# Replacements in a minibinder against a bacterial GmrSD domain protein

The surface this binder covers is a largely helical face of a bacterial GmrSD restriction endonuclease domain-containing protein. The two ends of the target sequence form it together, presenting aliphatic and aromatic side chains among polar and charged ones. The binder is a 77-residue helical miniprotein.

Target sequence: PLTKSMITWWAYNFKEQGLMSLETTIEIEHIYAKNRFDKEHSLSSREKVESLGNKAILEKRINIRASDYRFEDKKKYYNGYDTKRGHKDGTKVNELISIAAKQNDFNESDILARYNQIINSLVDFLRDNELLR

Starting binder: MDLSKFGLSEKQEKIVKKALKEVEERGKPKKLEPFLVMLVQMIKNDDIKEFESYLKKAKNPKLKEILEFFINFFKNR

Co-folded model of the target and the binder:
Amino acid sequence: PLTKSMITWWAYNFKEQGLMSLETTIEIEHIYAKNRFDKEHSLSSREKVESLGNKAILEKRINIRASDYRFEDKKKYYNGYDTKRGHKDGTKVNELISIAAKQNDFNESDILARYNQIINSLVDFLRDNELLR
Amino acid sequence: MDLSKFGLSEKQEKIVKKALKEVEERGKPKKLEPFLVMLVQMIKNDDIKEFESYLKKAKNPKLKEILEFFINFFKNR
């Protein structure tokens, strides 16, 4: 519950993020998939999979499509794609689109950096608004 | 801001309005909308009940600061 609230704040703190429809069901997306960790063991610990730095809000329909794929394959679902039956829209979460545009993979250093960005930015926001002393 | 879009109960709406008033009284908030969305999520999910448990487990001093803030912020609603 705390995780979802904080990553929701982070998503809306990203520039030009519009308010998502109340009818949209939102899930917690593991950017580095749980199944990828189970198969590859390429993170130093399971704690990294569950870090705030690895979690984002994502529309449920897109979360299901992105499944447990590696990040390079998840990018297709974040961006949207065409099928023979029609177009499947990408996410409205601007941060995820930005990450997908900038890089081919999302690894432990990205998780650690993003975790610190979220925590530091929230503390700074609270201090800038004189809510923390 | 129009709170009707968030599907809040009358009690929940009062809590959010009180929280907004406290933020406005402390100064002009920067990026008020993301903070509002976070507060609404915490209230709708009743996240505050678990914050004391999370505080005991937290190792990051800044995360502890954040948790202590929200515990105190909602204690007076």

All structures and binding effects described here are computed, not measured. Each candidate makes one or more replacements in the running best, which begins as the starting binder, and is compared with it.

## Gly7Ile

Binder Gly7 sits in a loop and only grazes target Leu22. The Gly7Ile variant is predicted to preserve affinity, so the running best stands. The isoleucine finds no lasting partner, although binder Leu63 picks up target Ile119. A larger hydrophobic side chain seems to offer little where it cannot settle against the target.

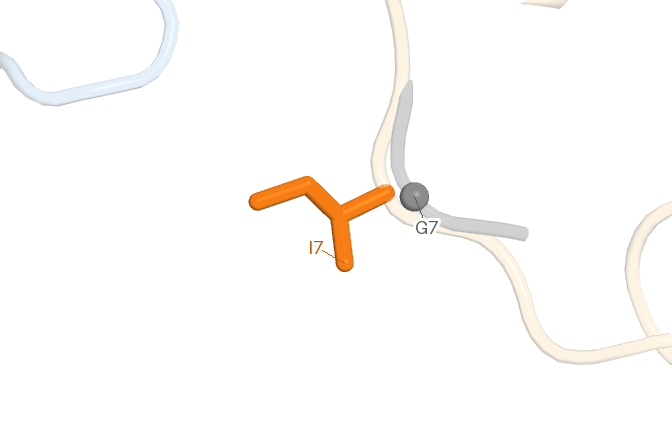
Gly7Ile, with no target residue near enough to draw; close-ups show the old side chain in gray, the new one in orange and target residues in blue. Each close-up shows one of several predicted models, with close polar atoms joined by dashes; only those that persist from model to model count as bonds in the text.

## Tyr54Val

Tyr54, in the binder's third helix, rests against target Pro1 and Leu2. In the prediction, the Tyr54Val mutant looks like a wash, and it is not kept. Valine gives up Pro1 but still reaches Leu2, suggesting that the aromatic ring is dispensable here.

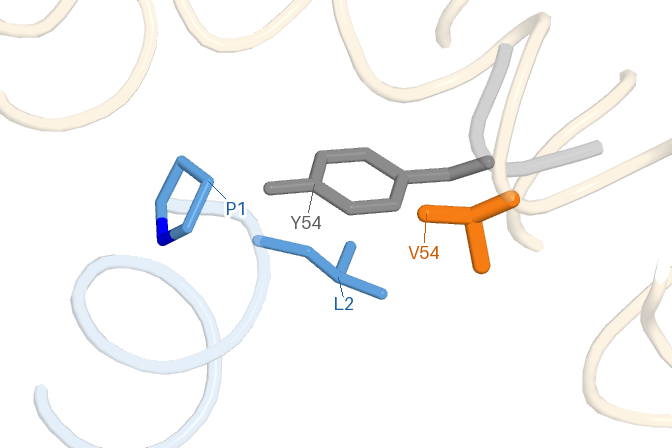
Tyr54Val beside target Pro1 and Leu2.

## Phe69Leu

Phe69, in the binder's fourth helix, nestles among target Leu126, Leu131 and Leu132. With Phe69Leu, the binder is expected to hold the target far less tightly, and the candidate is dropped. The complex can no longer be modelled with confidence, so there are no new contacts to inspect. Leucine is also hydrophobic, which suggests that this leucine cluster needs the size and flat shape of the ring.

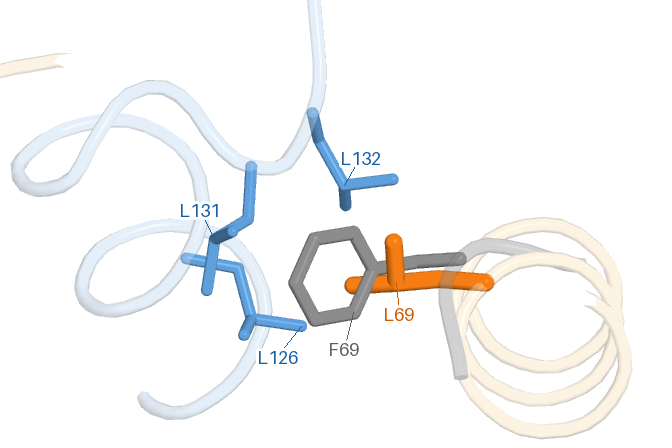
Phe69Leu with target Leu126, Leu131 and Leu132.

## Gln41Thr + Glu50Asp

Binder Gln41, in the second helix, lies against target Lys4, Ser5 and Thr8, while Glu50, in the third, skims target Pro1. The thing to know about this pair is that it strengthens the predicted interaction, and it becomes the running best.

Thr41 keeps Lys4 and Ser5, and Asp50 has no persistent contact. Binder Phe6 leaves target Leu19, and binder Asp47 loses its hydrogen bond to target Ser5. These losses do not explain the gain. A compact threonine may fit closer to the target helix, but neither replacement is tested alone.

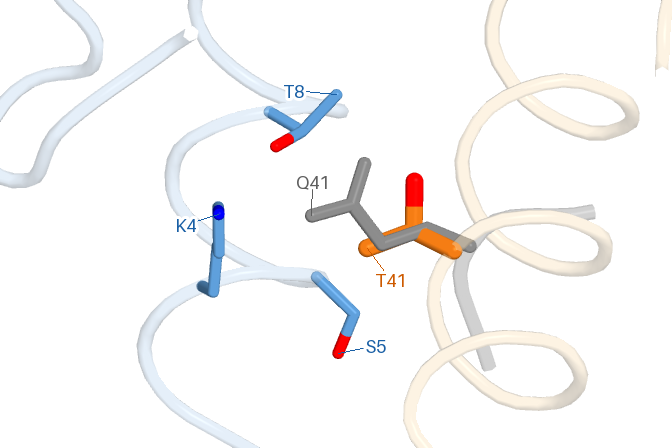
Gln41Thr against target Lys4, Ser5 and Thr8.

## Pro29Gly + Asp47Pro + Asn60Ser

Binder Pro29, in the second helix, brushes target Asn129. In the binder's loops, Asp47 touches target Pro1 and Asn60 hydrogen-bonds to target Tyr115. Relative to the running best, these replacements leave the modelled association about the same, and they are not retained.

Gly29 stays marginal, Pro47 lets go of the target, and Ser60 only grazes Tyr115. Small gains elsewhere, such as binder Lys31 meeting target Phe125, may offset the losses. The hydrogen bond to Tyr115 does not appear essential.

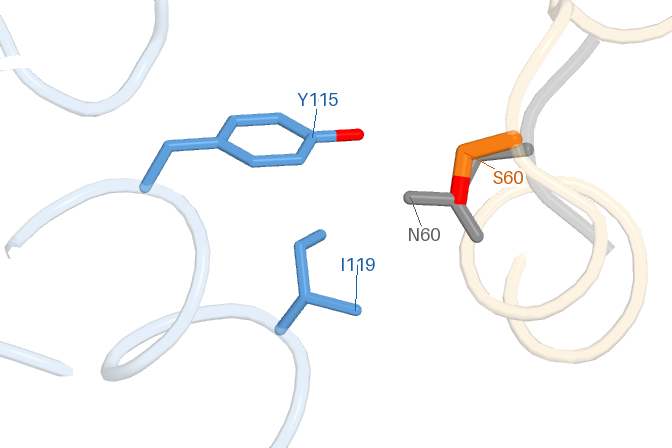
Asn60Ser near target Tyr115 and Ile119.

## Arg26Gln + Phe35Leu + Asn60Leu

Arg26, in the binder's first helix, leans on target Leu131, and Phe35, in the second, meets target Phe125. Binder Asn60 hydrogen-bonds to target Tyr115. The predicted effect on affinity is strongly detrimental, and the running best is unchanged.

No reliable binding arrangement emerges. Losing the aromatic pairing with Phe125 is a plausible cause, but the candidate also removes a long charged side chain and makes a polar loop position greasy, so the blame cannot be assigned.

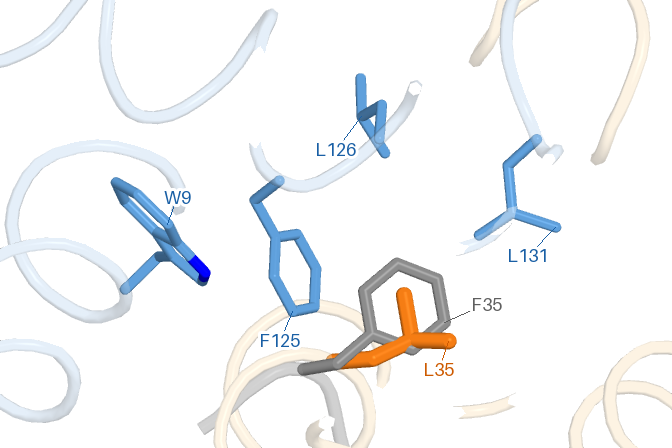
Phe35Leu with target Trp9, Phe125, Leu126 and Leu131.

## Leu36Ala

Leu36 belongs to the binder's second helix and has no regular contact with the target. The Leu36Ala variant is predicted to enhance affinity and becomes the running best.

Alanine does not touch the target either. Nearby, binder Lys31 gains target Asn13 and Phe125, while Lys30 loses a backbone hydrogen bond to target Asn129. Binder Phe6 shifts from target Leu22 to Leu19. The benefit is presumably indirect: a small, helix-favoring residue may let this helix seat differently.

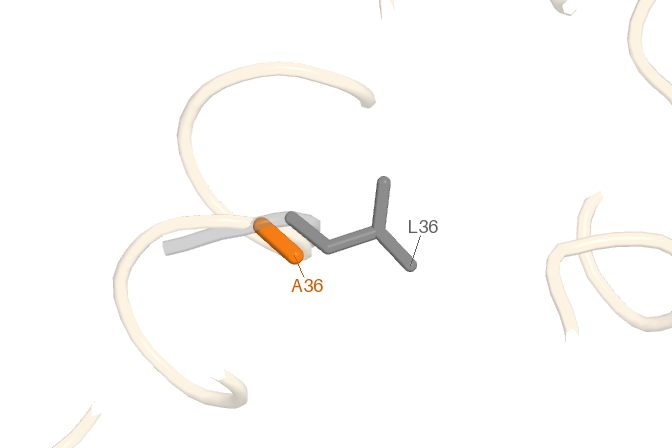
Leu36Ala, with no target residue close enough to show.

## Phe51Trp + Glu65Lys + Phe69Met

Binder Phe51, in the third helix, contacts target Leu2. In the fourth, Glu65 forms a salt bridge with target Arg127, and Phe69 occupies the target's leucine cluster. This mutant looks like a large step backward in predicted binding and is set aside.

Trp51 still reaches Leu2 and Met69 still meets the same leucines, but Lys65 puts a positive charge beside Arg127. Repulsion probably contributes. So may the missing ring at position 69, as Phe69Leu suggests: touching the same residues need not mean fitting them equally well.

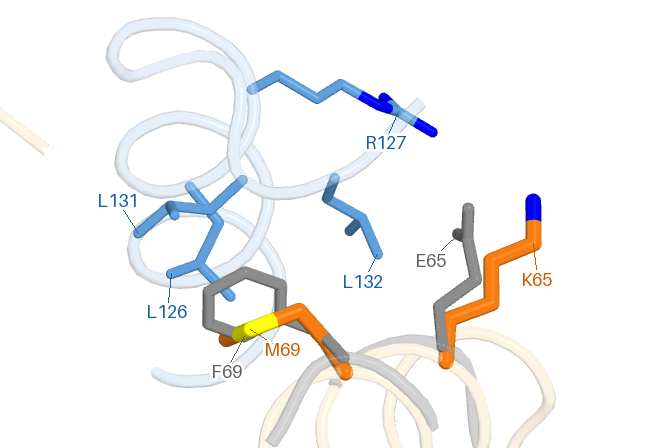
Phe69Met and Glu65Lys with target Leu126, Arg127, Leu131 and Leu132.

## Arg26Leu + Lys30Tyr + Glu33Val + Phe35Ile

Binder Arg26 rests on target Leu131. Along the binder's second helix, Lys30 skims target Phe125 and Asn129, Glu33 skims target Leu19, and Phe35 engages target Trp9 and Phe125. After these replacements, the binder is expected to bind much more weakly, and none is kept.

Leu26 and Tyr30 make no stable contact, and Val33 only brushes target Tyr12. Ile35 trades Trp9 for Leu131, while binder Lys31 and Pro34 lose target Asn13. A branched aliphatic side chain may fit this aromatic patch poorly, although both candidates that replace Phe35 also replace Arg26.

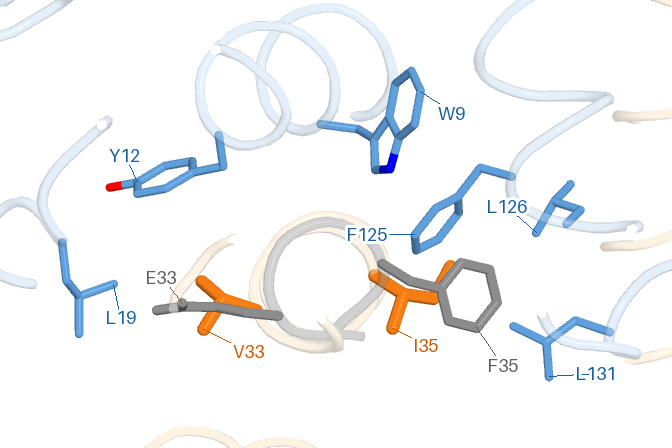
Phe35Ile and Glu33Val with target Trp9, Tyr12, Leu19, Phe125, Leu126 and Leu131.

## Glu33Leu + Phe70Tyr

Binder Glu33 lies at the edge of target Leu19, and Phe70, in the fourth helix, just reaches target Leu122. Together, the replacements weaken the computed interaction, so the running best holds.

Leu33 meets target Tyr12. Tyr70 contacts target Leu2, Ser5 and Met6 and hydrogen-bonds to Ser5. However, binder Arg26 loses its packing with target Leu131, Pro34 with target Trp9, and Met38 with Ser5. The new contacts may come at the expense of established ones, and the responsible replacement is unclear.

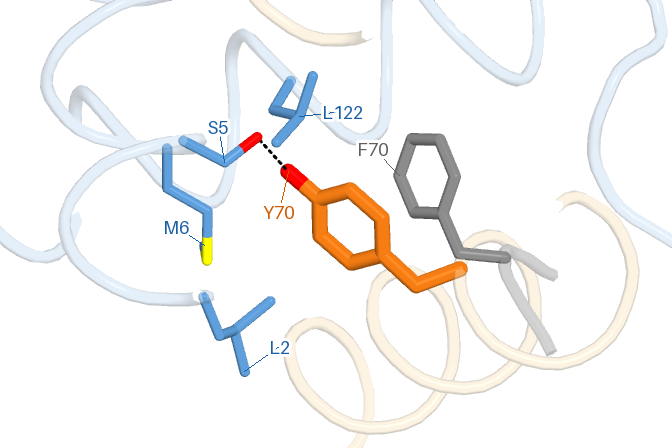
Phe70Tyr among target Leu2, Ser5, Met6 and Leu122.

## Val23Glu + Lys30Ala

Val23, in the binder's first helix, touches target Leu131, and binder Lys30 lightly contacts target Phe125 and Asn129. Compared with the running best, the pair greatly weakens the modelled association and is discarded.

Glu23 remains against Leu131, placing a carboxylate on a hydrophobic surface, where shedding water is likely to be costly. Ala30 only brushes Asn129, and neighboring binder Lys31 loses target Asn13 and Phe125. Either disturbance could matter.

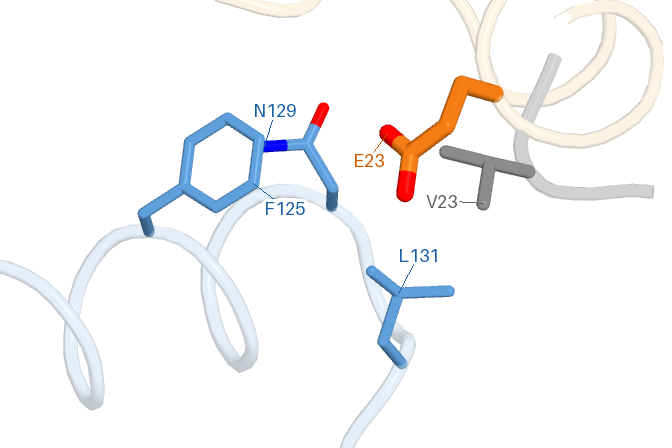
Val23Glu near target Phe125, Asn129 and Leu131.

## Asp46Tyr

Asp46 lies in the loop after the binder's second helix and makes no sustained target contact. The expected effect of Asp46Tyr on affinity is severely detrimental, and aspartate stays.

Tyrosine finds no partner either, so direct contacts do not explain the result. Elsewhere, binder Asp47 loses target Pro1, Pro34 loses target Trp9, and Lys31 loses packing with target Asn13. Aspartate often stabilizes turns, and it may help hold this loop and its adjoining helix in place.

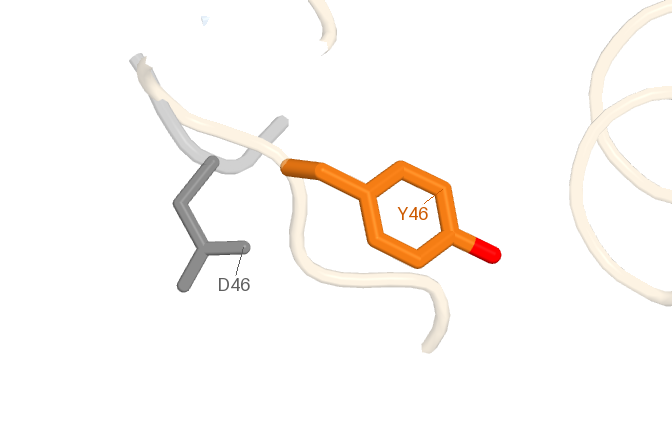
Asp46Tyr, with no target residue within drawing range.

## Pro29Gln + Phe51Val + Leu63Met + Glu65Lys

Binder Pro29 grazes target Asn129, and Phe51 touches target Leu2. In the binder's fourth helix, Leu63 meets target Ile119 and Glu65 pairs with target Arg127. This variant is predicted to lower affinity and is not carried forward.

Gln29 gains a backbone hydrogen bond with Asn129, Val51 retains Leu2, and Met63 extends to target Met6 and Tyr115. Against that, binder Asn60 loses its bond to Tyr115, and Lys65 again faces Arg127. Charge repulsion is a reasonable suspect, though both Lys65 candidates also replace Phe51.

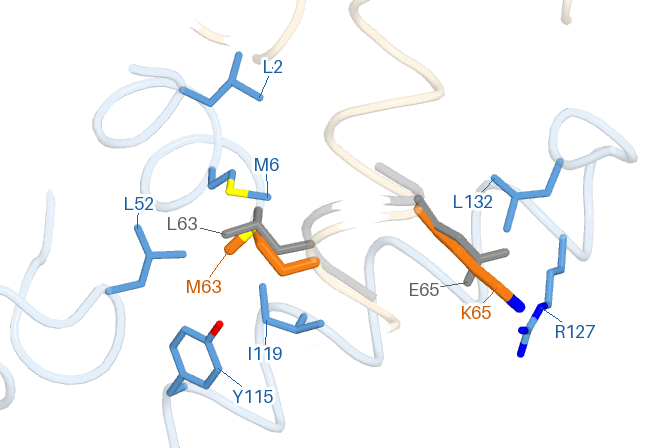
Leu63Met and Glu65Lys with target Leu2, Met6, Leu52, Tyr115, Ile119, Arg127 and Leu132.

## Lys28Gln + Val37Met + Asn45Glu + Phe70Tyr

Lys28, in a binder loop, has no settled partner. In the binder's second helix, Val37 contacts target Thr8 and Tyr12, and Asn45 skims target Lys4. Binder Phe70 grazes target Leu122. This mutant looks like an improvement in predicted binding, and it takes over as the running best.

Gln28 hydrogen-bonds to target Asn129, the longer Met37 spans Tyr12 and target Leu19, and Glu45 forms a salt bridge with Lys4. Tyr70 again contacts target Leu2, Ser5 and Met6, with a hydrogen bond to Ser5. Binder Glu22 takes over target Leu131 from Val23 and Arg26.

Each replacement is chemically well matched, but none can claim the gain alone. Tyr70 makes the same contacts in the weaker Glu33Leu + Phe70Tyr candidate, so its companions evidently matter.

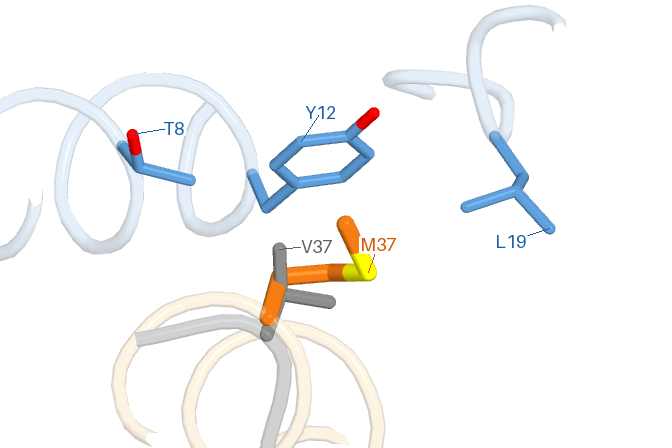
Val37Met with target Thr8, Tyr12 and Leu19.

## Met42Ala + Glu65Leu + Asn72Asp

Met42, in the binder's second helix, brushes target Ser5. In the fourth, Glu65 bridges to target Arg127 and touches target Leu132, while Asn72 just reaches target Arg133. With these replacements, the binder is expected to bind more tightly, making this the new running best.

Ala42 remains peripheral. Leu65 gives up the salt bridge but keeps Leu132, a natural hydrophobic partner, and Asp72 forms a salt bridge with Arg133. Binder Phe35 also gains target Leu126. The Arg127 bridge is therefore dispensable in this combination, hinting that any harm from Lys65 comes more from its charge than from the lost pairing.

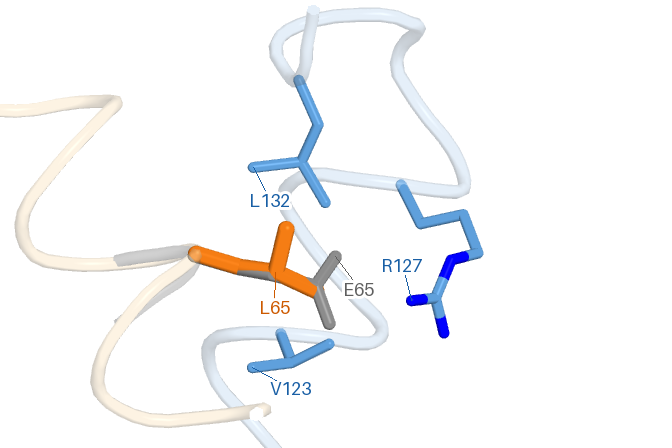
Glu65Leu beside target Val123, Arg127 and Leu132.

## Gln28Phe + Phe51Gln

Binder Gln28 hydrogen-bonds to target Asn129, and binder Phe51 rests against target Leu2. The point about this pair is that it weakens the predicted interaction, so it is left behind.

Phe28 cannot make the side-chain hydrogen bond and finds no alternative contact. Gln51 still touches Leu2, but binder Tyr54 no longer does. A hydrophobic group now replaces the partner of a polar residue, and vice versa, so both replacements plausibly cost something.

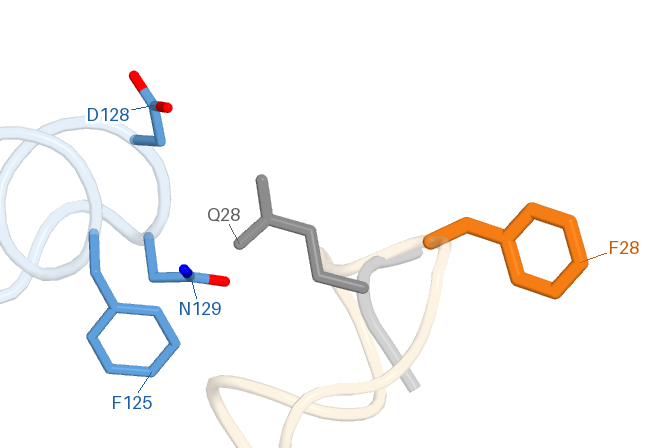
Gln28Phe near target Phe125, Asp128 and Asn129.

## Asp46Ile + Asp50Ile + Tyr54Leu

In the running best, binder Asp46 now hydrogen-bonds to target Ser5. Binder Asp50 skims target Leu2, and Tyr54 lies against it. By comparison, this candidate sharply weakens the computed association and is not adopted.

Both isoleucines meet target Pro1, and Leu54 keeps Leu2, but the Asp46 hydrogen bond is gone. Since Tyr54Val is tolerated earlier and Asp46Tyr is not, position 46 is the leading suspect. A role in shaping the loop would fit both of its replacements, although Ile50 may contribute.

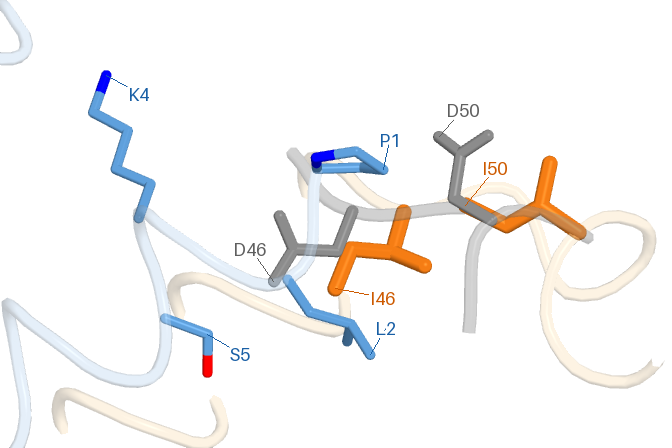
Asp46Ile and Asp50Ile with target Pro1, Leu2, Lys4 and Ser5.

## Lys5Pro + Ile15Met + Asn60Asp

Lys5, in the binder's opening loop, touches target Leu22, and Ile15, in the first helix, has no regular target contact. Binder Asn60 hydrogen-bonds to target Tyr115. No appreciable effect on affinity is expected, and the running best remains.

Pro5 keeps Leu22, Met15 stays off the interface, and Asp60 preserves the hydrogen bond, as a similarly sized acceptor can. Binder Asp72 loses its salt bridge to target Arg133, which suggests that this pairing is not decisive by itself.

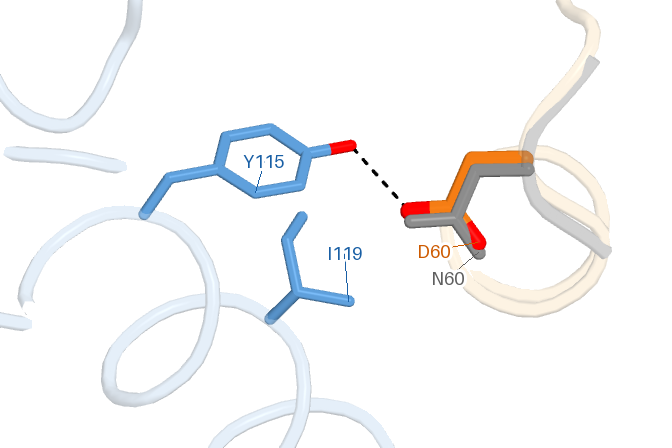
Asn60Asp beside target Tyr115 and Ile119.

## Thr41Gln + Asn60Asp + Pro61Glu

Binder Thr41 now contacts target Lys4, Ser5 and Thr8, and Asn60 bonds to target Tyr115. Pro61, opening the binder's fourth helix, has no lasting target contact. This variant is predicted to lower affinity and is not kept.

Gln41 touches the same residues, Asp60 keeps its hydrogen bond, and Glu61 finds no partner. Around target Ser5, binder Asp46 loses its hydrogen bond and Met38 exchanges packing for a backbone hydrogen bond. Asp60 is tolerated in the previous candidate, so the bulkier Gln41 or the loss of a rigid proline seems the likelier cause.

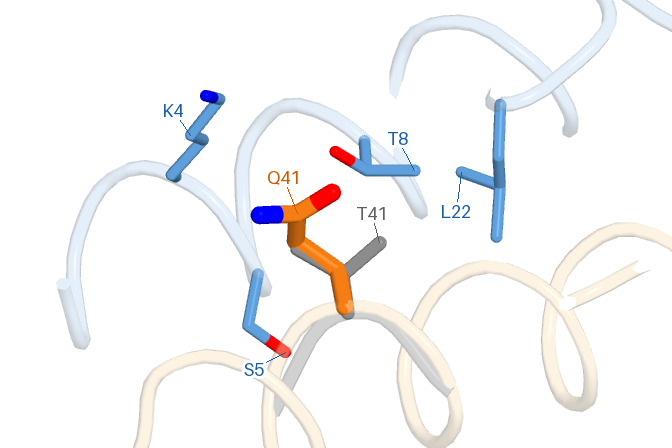
Thr41Gln with target Lys4, Ser5, Thr8 and Leu22.

## The resulting design

The best design overall is the Met42Ala + Glu65Leu + Asn72Asp candidate, which also inherits Gln41Thr + Glu50Asp, Leu36Ala, and Lys28Gln + Val37Met + Asn45Glu + Phe70Tyr. It is predicted to bind far better than the starting binder, with a confidently modelled interface.

Final binder: MDLSKFGLSEKQEKIVKKALKEVEERGQPKKLEPFAMMLVTAIKEDDIKDFESYLKKAKNPKLKLILEFYIDFFKNR

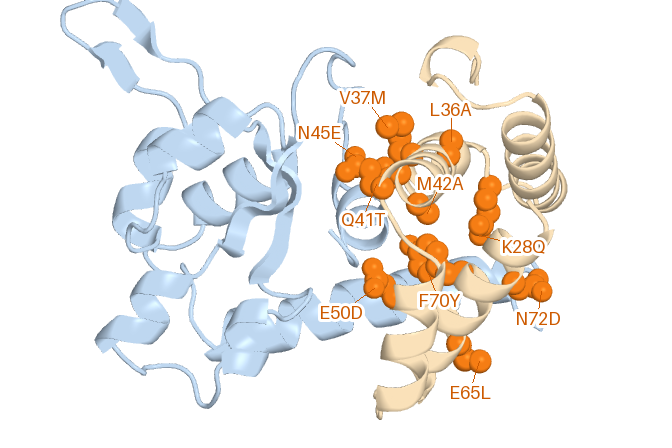
The whole final complex, with the target in pale blue, the binder in pale orange and side chains that differ from the start as orange spheres.

## What this target wants from a binder

The predictions favor a hydrophobic center supplied by the binder's second and fourth helices. The clearest preference is for phenylalanine at binder position 69, against target Leu126 and Leu131. Binder Phe35 beside target Phe125 and Phe51 beside target Leu2 also look worth keeping, though neither is tested alone. Binder Pro34, Met38 and Ile66, never varied, cover target Trp9, Tyr12, Ile119, Leu122 and Val123. Met37 and Leu65 extend this nonpolar surface.

Around that center, the favored design uses matched polar groups: binder Gln28 with target Asn129, Glu45 with target Lys4, Asp72 with target Arg133, and Asp46 and Tyr70 with target Ser5. Most arrive in groups, so their individual worth is uncertain. The predictions also favor alanine at binder position 36 and, less certainly, a compact threonine at 41, while tolerating small polar residues at 60.

They disfavor aliphatic substitutes for binder Phe69 and bulky hydrophobic residues in place of Asp46. On weaker evidence, they also argue against a positive charge at binder position 65, next to target Arg127, and an acid at position 23, facing the target's hydrophobic patch.